Notes on a minibinder against a Lactobacillus helveticus glycosyltransferase

Target, a family 2 glycosyltransferase protein (possibly one domain of it): MGKTDSMISIIVPVYNVEKYLDRCVQSILIQSFKRFELILVNDGSTDNSFEICQKYRKKDSRVILISQENKGLSAARNTGLNNAHGDYICFIDSDDFIEKDYLKLLLNNLKSNNVDISICEYFLSNEKGKKYSIVKLNEPKNISILSGKNTFNYFYEDNSVPNVVAWNKLYKASLFKELRYKEGYYFEDEFIARPLFYAAKRVSFLREPLYNYVQRSGSIMNSAWNLKKYEDRQLMYE
Starting minibinder, 68 residues: MSVEELIREFKRVKDDDFRRAFRILRELQKRGFDVNREMSRLAKRGLSVPGLFRRLLREAERWLRRRR

Structure prediction before any mutation:
């Protein structure tokens, strides 16, 4: 007896995002693709975020709420992975939001190309949700599919952020059978990227911006890069 | 450690141990390799940490050769 319907596990880590969480969750619940579980991992929030999570759990039976003491982004994502039952995984940051067809188009791209990871482009958006820029994939436009290993070569190139981040992607759940984020480590996306992409046999590129990466007040983005900035961010993760 | 040993160790750890990699870069900064200037030059390129470290390694190796 075979199961023909795909299910997506959507993992949303939540920590002190009361200003953004409603928009994030609403954008997920209105998706054109309906067969998903939404795993909200409340990572010890001290603002109204937990109450907002509880509201959506009561409102929609697809919402799963898990609470934990604050252990950081990696621990919250790992909690989501440990509780995920879908055939596919996606991560969405709780201050961001997604376009109506995000899940449908990524899933169609993944399945029609028979790949393990499907990657889309994204918008930069301001705090009010107004889009002001498109961030494009750095793979050449004539390439629609690569091996995971060859995709990882583009992580070293200019404009590689779309490849590295956990979001803007749909993953086969089997990629996370044993693989987890390194907890207590600021650069979790970069750390997991090589083993994750080396395990993927095929990766497809959906050249449509479907994820909204929200830019909070620009002071951090306007700071000059330096060693102290990176060290200070690592110390914040304990 | 000598500058050569520091650069060799950076090459070894840059993809797997970011904490140690940053500590080595701080030491190279003290030894006269201007890491902050190189990071500032690279800031507009949209690099991940692996991409940044690969380029910093290349620049550190060039800097070492010019000093010898």
């Amino acid at each position: 007896m075979g199961k023909t319907d795909s299910m997506i596990s959507i993992i949303v880590p939540v920590y002190n995002v009361e200003k953004y969480l409603d928009r994030c969750v609403q954008s997920i619940l209105i998706q054109s693709f309906k067969r998903f579980e939404l795993i909200l991992v409340n990572d010890g929030s001290t603002d109204n975020s937990f109450e907002i999570c509880q509201k959506y759990r009561k409102k929609d039976s697809r919402v799963i709420l898990i609470s934990q003491e604050n252990k950081g982004l990696s621990a919250a994502r790992n909690t989501g992975l440990n509780n995920a039952h879908g055939d596919y995984i996606c991560f969405i940051d709780s201050d961001d939001f997604i376009e109506k067809d995000y899940l449908k188009l990524l899933l169609n791209n993944l399945k029609s190309n028979n790949v393990d990871i499907s990657i889309c482009e994204y918008f930069l958006s301001n705090e009010k949700g107004k889009k002001y820029s498109i961030v494009k994939l750095n793979e050449p436009k004539n390439i629609s599919i690569l091996s995971g290993k060859n995709t990882f070569n583009y992580f070293y190139e200019d404009n590689s952020v779309p490849n590295v981040v956990a979001w803007n992607k749909l993953y086969k759940a089997s990629l996370f059978k044993e693989l987890r984020y390194k907890e207590g480590y600021y650069f979790e996306d970069e750390f997991i990227a090589r083993p994750l992409f080396y395990a993927a046999k095929r990766v497809s590129f959906l050249r449509e911006p479907l994820y909204n990466y929200v830019q909070r007040s620009g002071s951090i983005m306007n700071s000059a890069w330096n060693l102290k900035k990176y060290e200070d961010r690592q110390l914040m993760y304990e | 450690m000598s500058v050569e040993e520091l650069i060799r160790e950076f090459k070894r750890v840059k993809d797997d141990d970011f904490r140690r990699a940053f500590r080595i870069l701080r030491e190279l900064q003290k030894r006269g390799f201007d890491v902050n200037r190189e990071m500032s030059r690279l800031a507009k390129r949209g690099l991940s940490v692996p991409g940044l470290f690969r380029r910093l390694l290349r620049e550190a190796e060039r800097w070492l050769r010019r000093r010898r």

The site on the target combines a greasy helical surface (F187, F191, L227, Y230), acidic residues beside it (E188, E190, E231), and a loop at D158, N159 and S160. In the starting model, the binder's helix 2 lays F18 and F22 on the greasy surface, while R26 pairs with the target's E231. Helix 3 brings V35, N36 and M39 to the target's L227 and its neighbors. The loop from R45 to S48 runs along the target's D158–S160 stretch, and helix 4 adds V49, P50, L52, R54 and R55. Every structure and outcome here is a model prediction, and a laboratory measurement could disagree; whether any of these designs binds is unknown.

The first variant carries the mutation G51V. In the parent, G51 opens helix 4 close to the target's F155 and Y156 and only grazes them. The variant is less likely to bind, by the model, so G51 stays. No reliable placement emerges for V51. A plausible reason is size: valine is bulkier than glycine at a spot already close to the target.

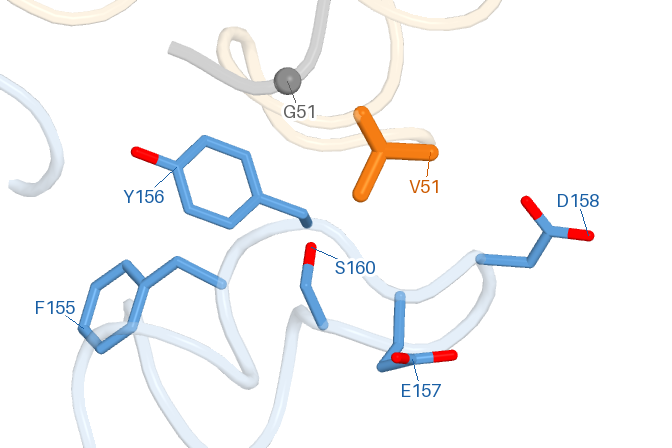
G51V near the target's F155, Y156 and D158, with the old side chain gray, the new one orange and the target's residues blue. Each close-up shows one of several predicted models, with close polar atoms joined by dashes; the description keeps to bonds found in a majority of the models.

The next variant has G46N. G46 is in the binder's loop, where its backbone hydrogen-bonds with the backbone of the target's N159 and S160. The mutation is predicted to boost binding, and N46 becomes part of the parent. The backbone bonds remain and extend to V161; the new side chain also hydrogen-bonds to N159 and rests against V161. Asparagine probably helps by adding a polar group where glycine has no side chain.

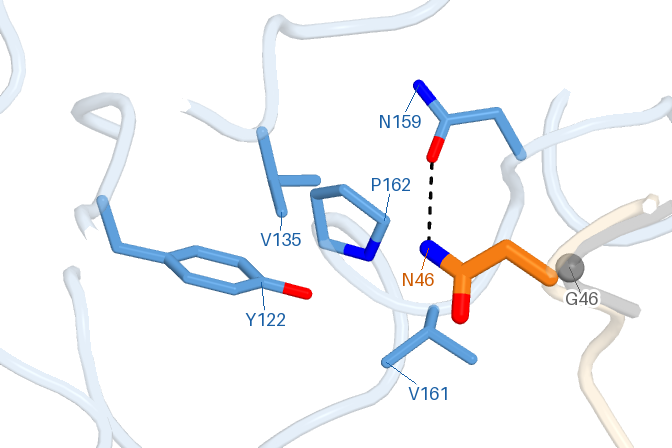
G46N beside the target's N159, V161 and P162.

Two mutations come together here, F18Y and N46A. F18, on helix 2, lies against the target's F187 and E190, and its backbone hydrogen-bonds to Y185. N46 makes the loop contacts just described. Together they are expected to hurt binding badly, and the parent is kept. The model finds no dependable pose, so there are no new contacts to read. Alanine cannot replace asparagine's side-chain hydrogen bond, which may contribute, but the pair does not show which mutation matters more.

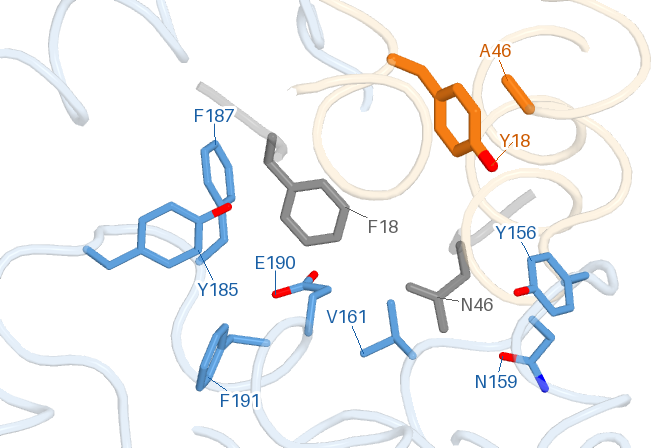
F18Y and N46A laid onto the parent's pose, with the target's N159, V161, Y185, F187 and F191.

N36S changes helix 3. N36 touches the target's N226, and its side chain hydrogen-bonds to the backbone of L227. The model sees no real change in binding, and N36 is retained. S36 merely brushes N226 and L227. Elsewhere F18 reaches the target's F191 but loses its backbone bond to Y185. The loss of one polar contact may be offset by such shifts.

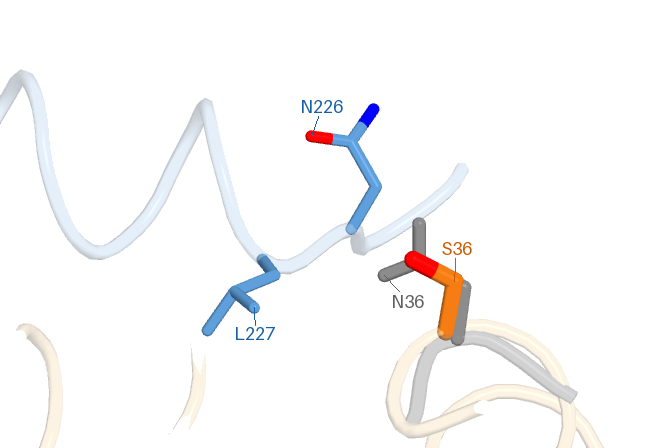
N36S at the target's N226 and L227.

Four mutations make up the following variant: F22Q, R23A, V35I and R55H. F22 lies on the target's F187, L227 and Y230; R23 has no steady contact; V35 touches L227; R55 forms a salt bridge with D158 and a side-chain hydrogen bond to the backbone of Y156. The set is predicted to diminish binding, so none is carried forward. Q22 just skims E231, I35 loses L227, and H55 keeps only a faint touch on Y156. Replacing a greasy side chain with a polar one at position 22 is a likely part of the cost, though the four cannot be separated.

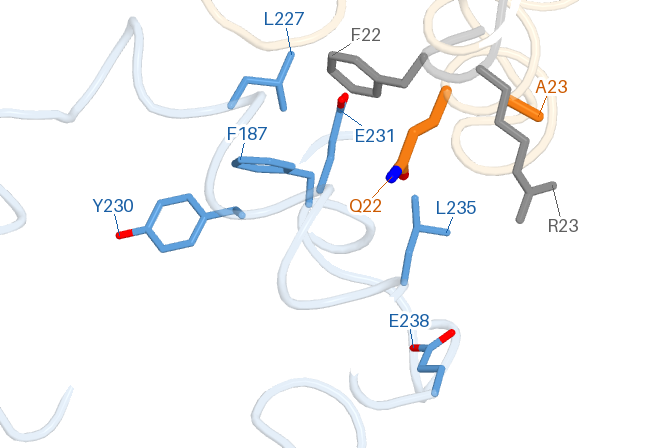
F22Q and R23A near the target's F187, L227, Y230 and E231.

F18H, M39L, L47N and P50G are tried as a group. F18 holds the contacts already given; M39 sits among the target's W225, N226, L227 and Y230; L47 lies on D158; P50 touches Y156 and E190. By the model, this variant is far less likely to bind, and the parent is unchanged. No trustworthy pose is produced. Two of the mutations, F18H and L47N, put polar side chains where greasy ones were, which may contribute, but the group hides each share.

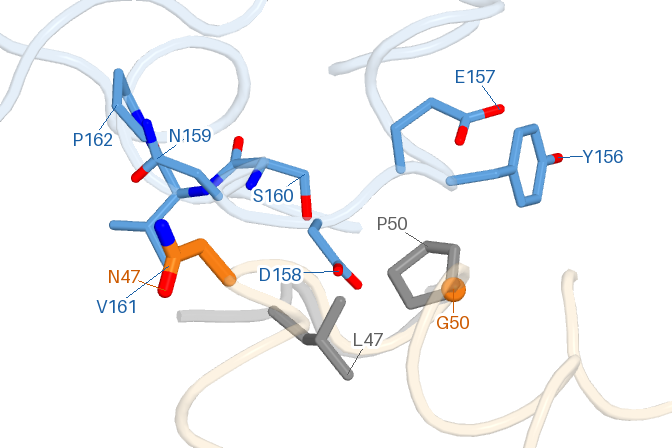
L47N and P50G laid onto the parent's pose, near the target's Y156, D158 and S160.

M39F is tested alone, replacing the methionine that lies among the target's W225, N226, L227 and Y230. Predicted binding is essentially level with the parent, which keeps M39. F39 holds W225, N226 and L227 but gives up Y230. Both side chains are large and greasy, which probably explains the small effect.

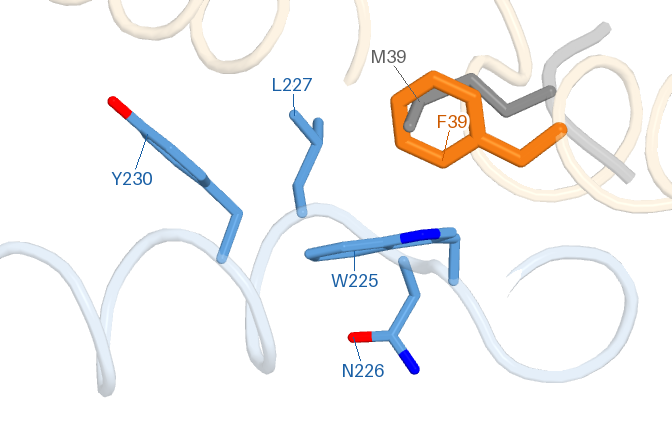
M39F against the target's W225, N226, L227 and Y230.

The next set is F22H, K44H, N46M and R54Y. F22 covers the target's F187, L227 and Y230; K44 has no steady partner; N46 bonds along N159–V161; R54 lies on Y156. Binding is expected to suffer heavily, and all four are dropped. The model cannot place the variant with confidence. Methionine lacks asparagine's hydrogen-bonding group at position 46, one possible contributor among four.

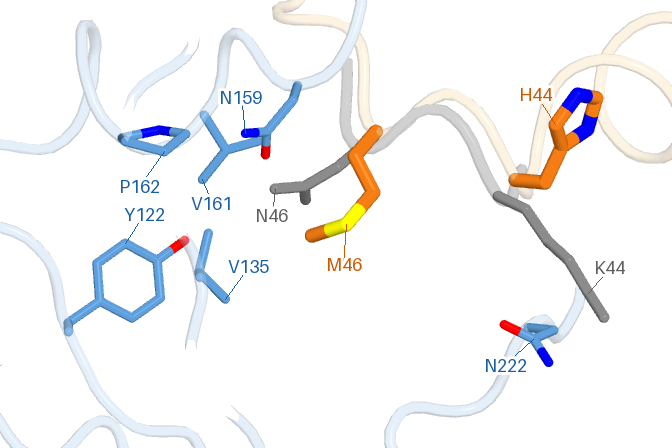
K44H and N46M laid onto the parent's pose, near the target's N159, V161 and N222.

K14L and F22L are paired. K14, in the loop before helix 2, touches nothing steadily, while F22 still lies on the target's F187, L227 and Y230. The pair is expected to help, and both leucines enter the parent. L14 lightly meets F191, and L22 sits on Y230 and E231. F18 now also reaches Y186, F191 and Y230, though it loses its backbone bond to Y185. Leucine keeps position 22 greasy with less bulk, which may let F18 settle differently; the credit belongs to the pair.

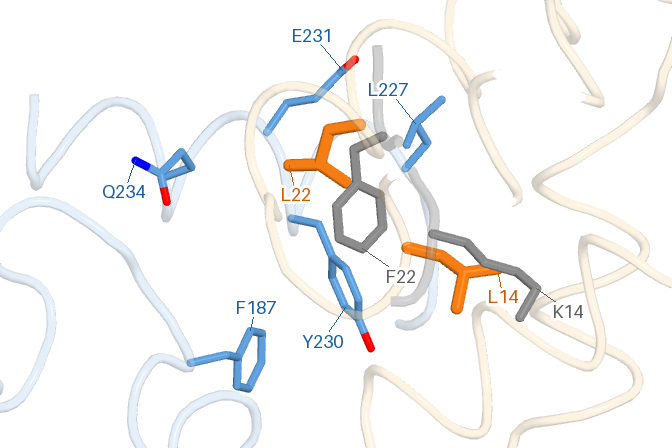
K14L and F22L near the target's F187, L227, Y230 and E231.

Another four-part variant has F18M, L22V, S40D and S48E. F18 spans the target's Y186, F187, F191, Y230 and Q234; L22 touches Y230 and E231; S40 faces no steady partner; S48 hydrogen-bonds to S160 and to the backbone of F155. The model rates this variant much less likely to bind, so the parent stands. It yields no firm pose. Glutamate is larger than serine and charged, which may not suit the S48 contacts, but the blame cannot be divided.

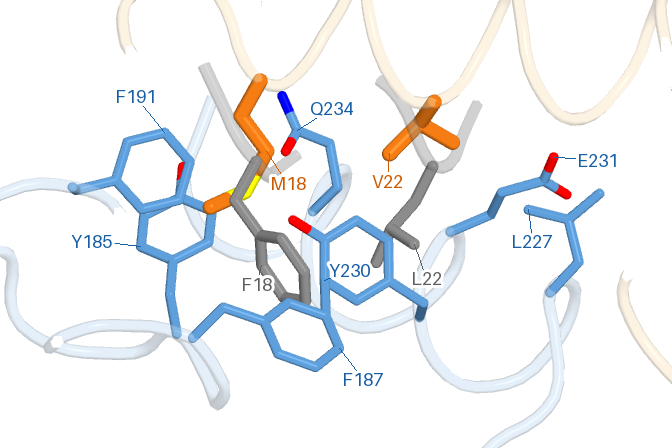
F18M and L22V by the target's Y185, F187, F191 and Y230.

S40D is then made by itself, on helix 3, where S40 has no steady contact with the target. It is predicted to weaken binding, and S40 remains. D40 makes no steady contact either. Elsewhere D15 gains a hydrogen bond to the target's Y156, while L47 loses E157 and P50 loses Y156. These contacts do not clearly explain the drop.

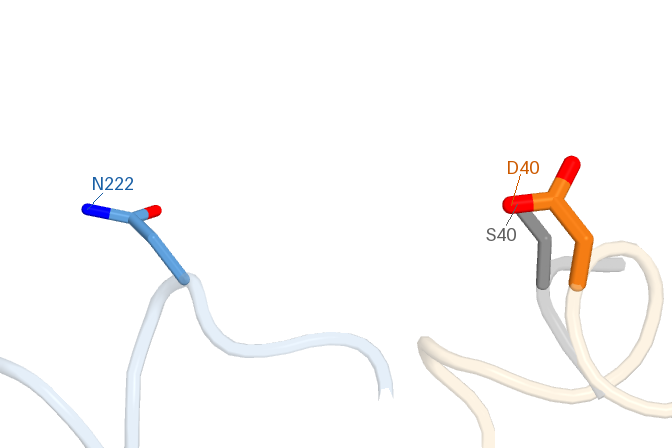
S40D near the target's N222.

L47Q changes the binder's loop, where L47 lies against the target's E157. The single mutation is predicted to diminish binding strongly, and L47 is kept. Q47 only lightly meets S160 and V161. R45 loses its salt bridge with D158 and its backbone bond with N159, although K44 picks up a salt bridge with D158. The polar side chain seems a poor substitute for leucine here.

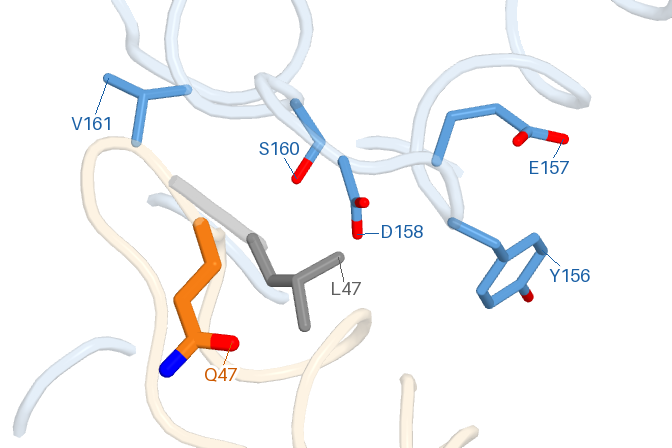
L47Q beside the target's E157, D158, S160 and V161.

L14W and S48L come as a pair. L14 lightly touches the target's F191; S48 bonds to S160 and the backbone of F155 and rests on V164. Together they make binding far less likely, by the model, and neither is adopted. The pose is too uncertain to interpret. Leucine cannot supply the side-chain hydrogen bonds of S48, a likely though unisolated cost.

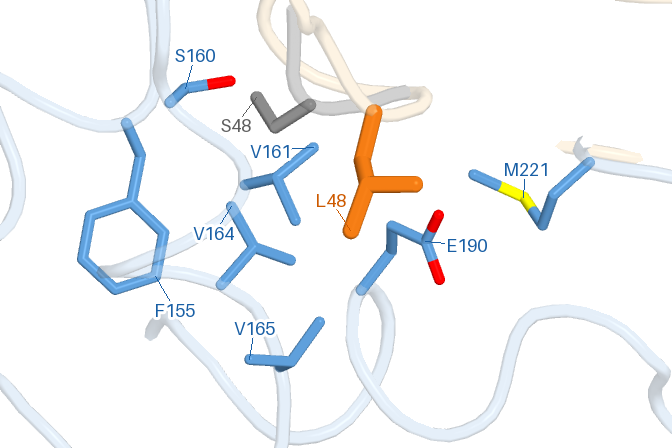
S48L near the target's F155, S160, V161 and V164.

V49S is a single mutation on helix 4. V49 lies against the target's F187, E190 and F191, and its backbone hydrogen-bonds to E190. The change is expected to hurt binding severely, so V49 stays. S49 keeps the backbone bond and adds a side-chain hydrogen bond to E190, but no longer covers F187 or F191. The lost greasy contact probably outweighs the added polar one.

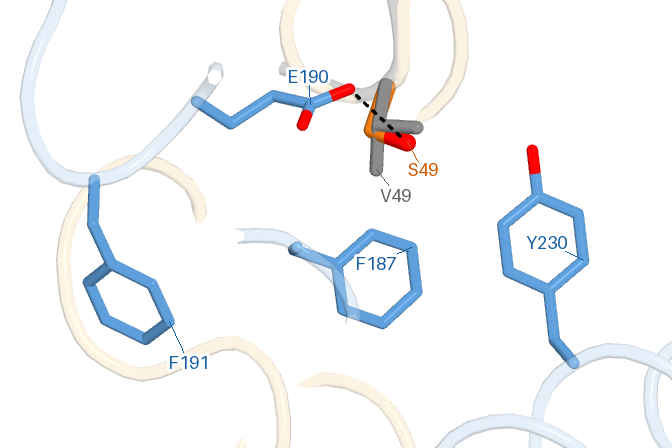
V49S at the target's F187, E190 and F191.

D16N, R19M, R45K and L47F are combined. D16 skims the target's K182 and F191; R19 lies on Y185 and Q234 and forms a salt bridge with E238; R45 pairs with D158; L47 touches E157. By the model, the variant is less likely to bind, and the parent is unaltered. K45 preserves the D158 salt bridge, and F47 reaches Y156, E157 and D158. M19 loses the E238 salt bridge because it has no charge, one plausible cost among four changes.

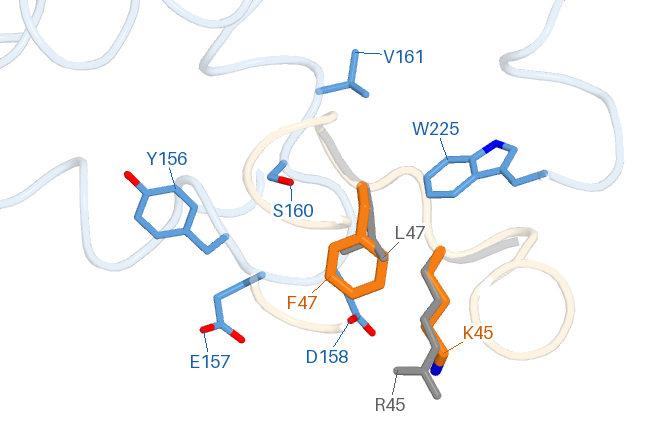
R45K and L47F around the target's Y156, E157 and D158.

R26K, N36S, R54F and R55K are introduced together. R26 touches the target's L227 and forms a salt bridge with E231; N36 touches N226 and bonds to the backbone of L227; R54 lies on Y156; R55 pairs with E157 and D158. This variant is predicted to boost binding by a large margin, and all four mutations join the parent. K26 stays against L227 and E231, S36 makes only light contacts, F54 remains on Y156, and K55 keeps the D158 salt bridge. D15 gains a hydrogen bond to Y156. An aromatic side chain facing Y156 may help, but the gain belongs to the set; N36S alone made no real difference earlier.

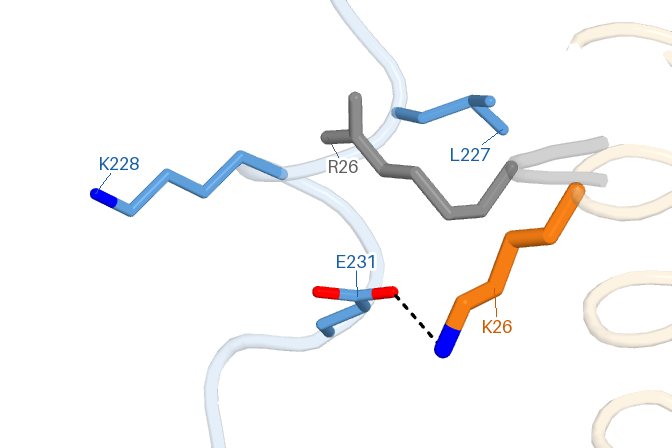
R26K near the target's L227, K228 and E231.

D16M and G51F are made on this new parent. D16 lightly touches the target's K182 and F191, and the backbone of G51 hydrogen-bonds with that of F155. Binding is predicted to fall sharply, and both mutations are rejected. The model gives no secure pose. Phenylalanine's bulk at position 51 is a likely problem, though D16M may share the blame.

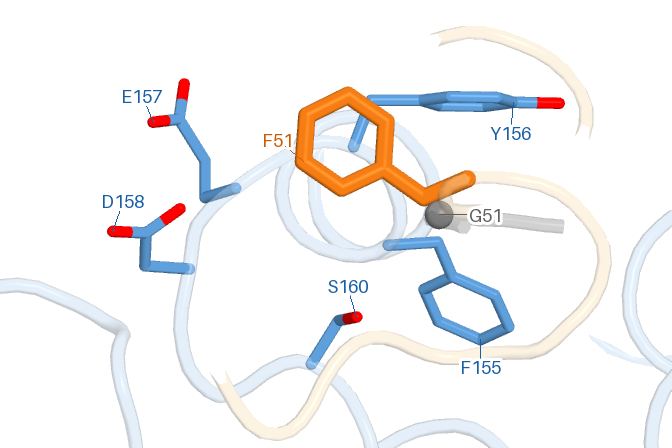
G51F near the target's F155, Y156, D158 and S160.

The best design overall is the parent holding K14L, F22L, R26K, N36S, G46N, R54F and R55K. It is predicted to bind far better than the starting design.

Final minibinder: MSVEELIREFKRVLDDDFRRALRILKELQKRGFDVSREMSRLAKRNLSVPGLFFKLLREAERWLRRRR

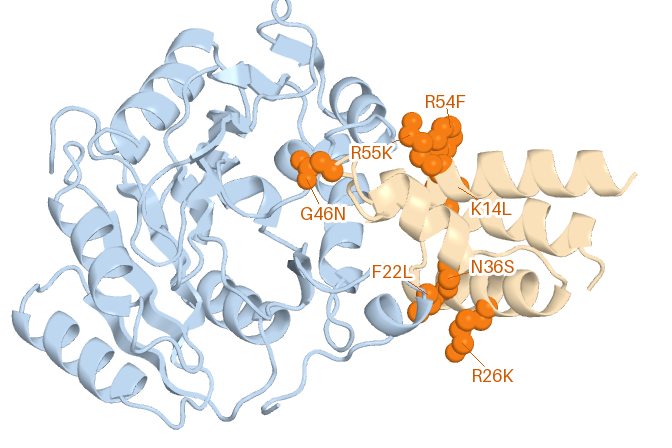
The whole final complex, with the target pale blue, the binder pale orange and the side chains that differ from the start as orange spheres.

For this target, the predictions favor a greasy face on helix 2: F18 across the target's F187, F191 and Y230, with leucine at position 22. Each replacement of F18 came with other mutations and fared far worse, so its importance is likely but not isolated. V49 has firmer support, since serine alone was costly; a greasy side chain is favored against F187 and F191. At position 39, methionine and phenylalanine look interchangeable.

Along the target's D158–V161 loop, the predictions favor N46 for its added hydrogen bond and L47 over glutamine. Keeping S48 small and polar looks sensible, as does keeping G51 without a side chain, though only G51V tests either position alone. Positive charge at 45 and 55 suits the target's D158, and at 26 it suits E231; lysine is tolerated at 26 and 55 within the best set. F54 may suit Y156, but was never tested alone. The main things to avoid are bulk at 51, polar replacements at 47 and 49, and aspartate at 40, whose predicted cost the contacts leave unexplained.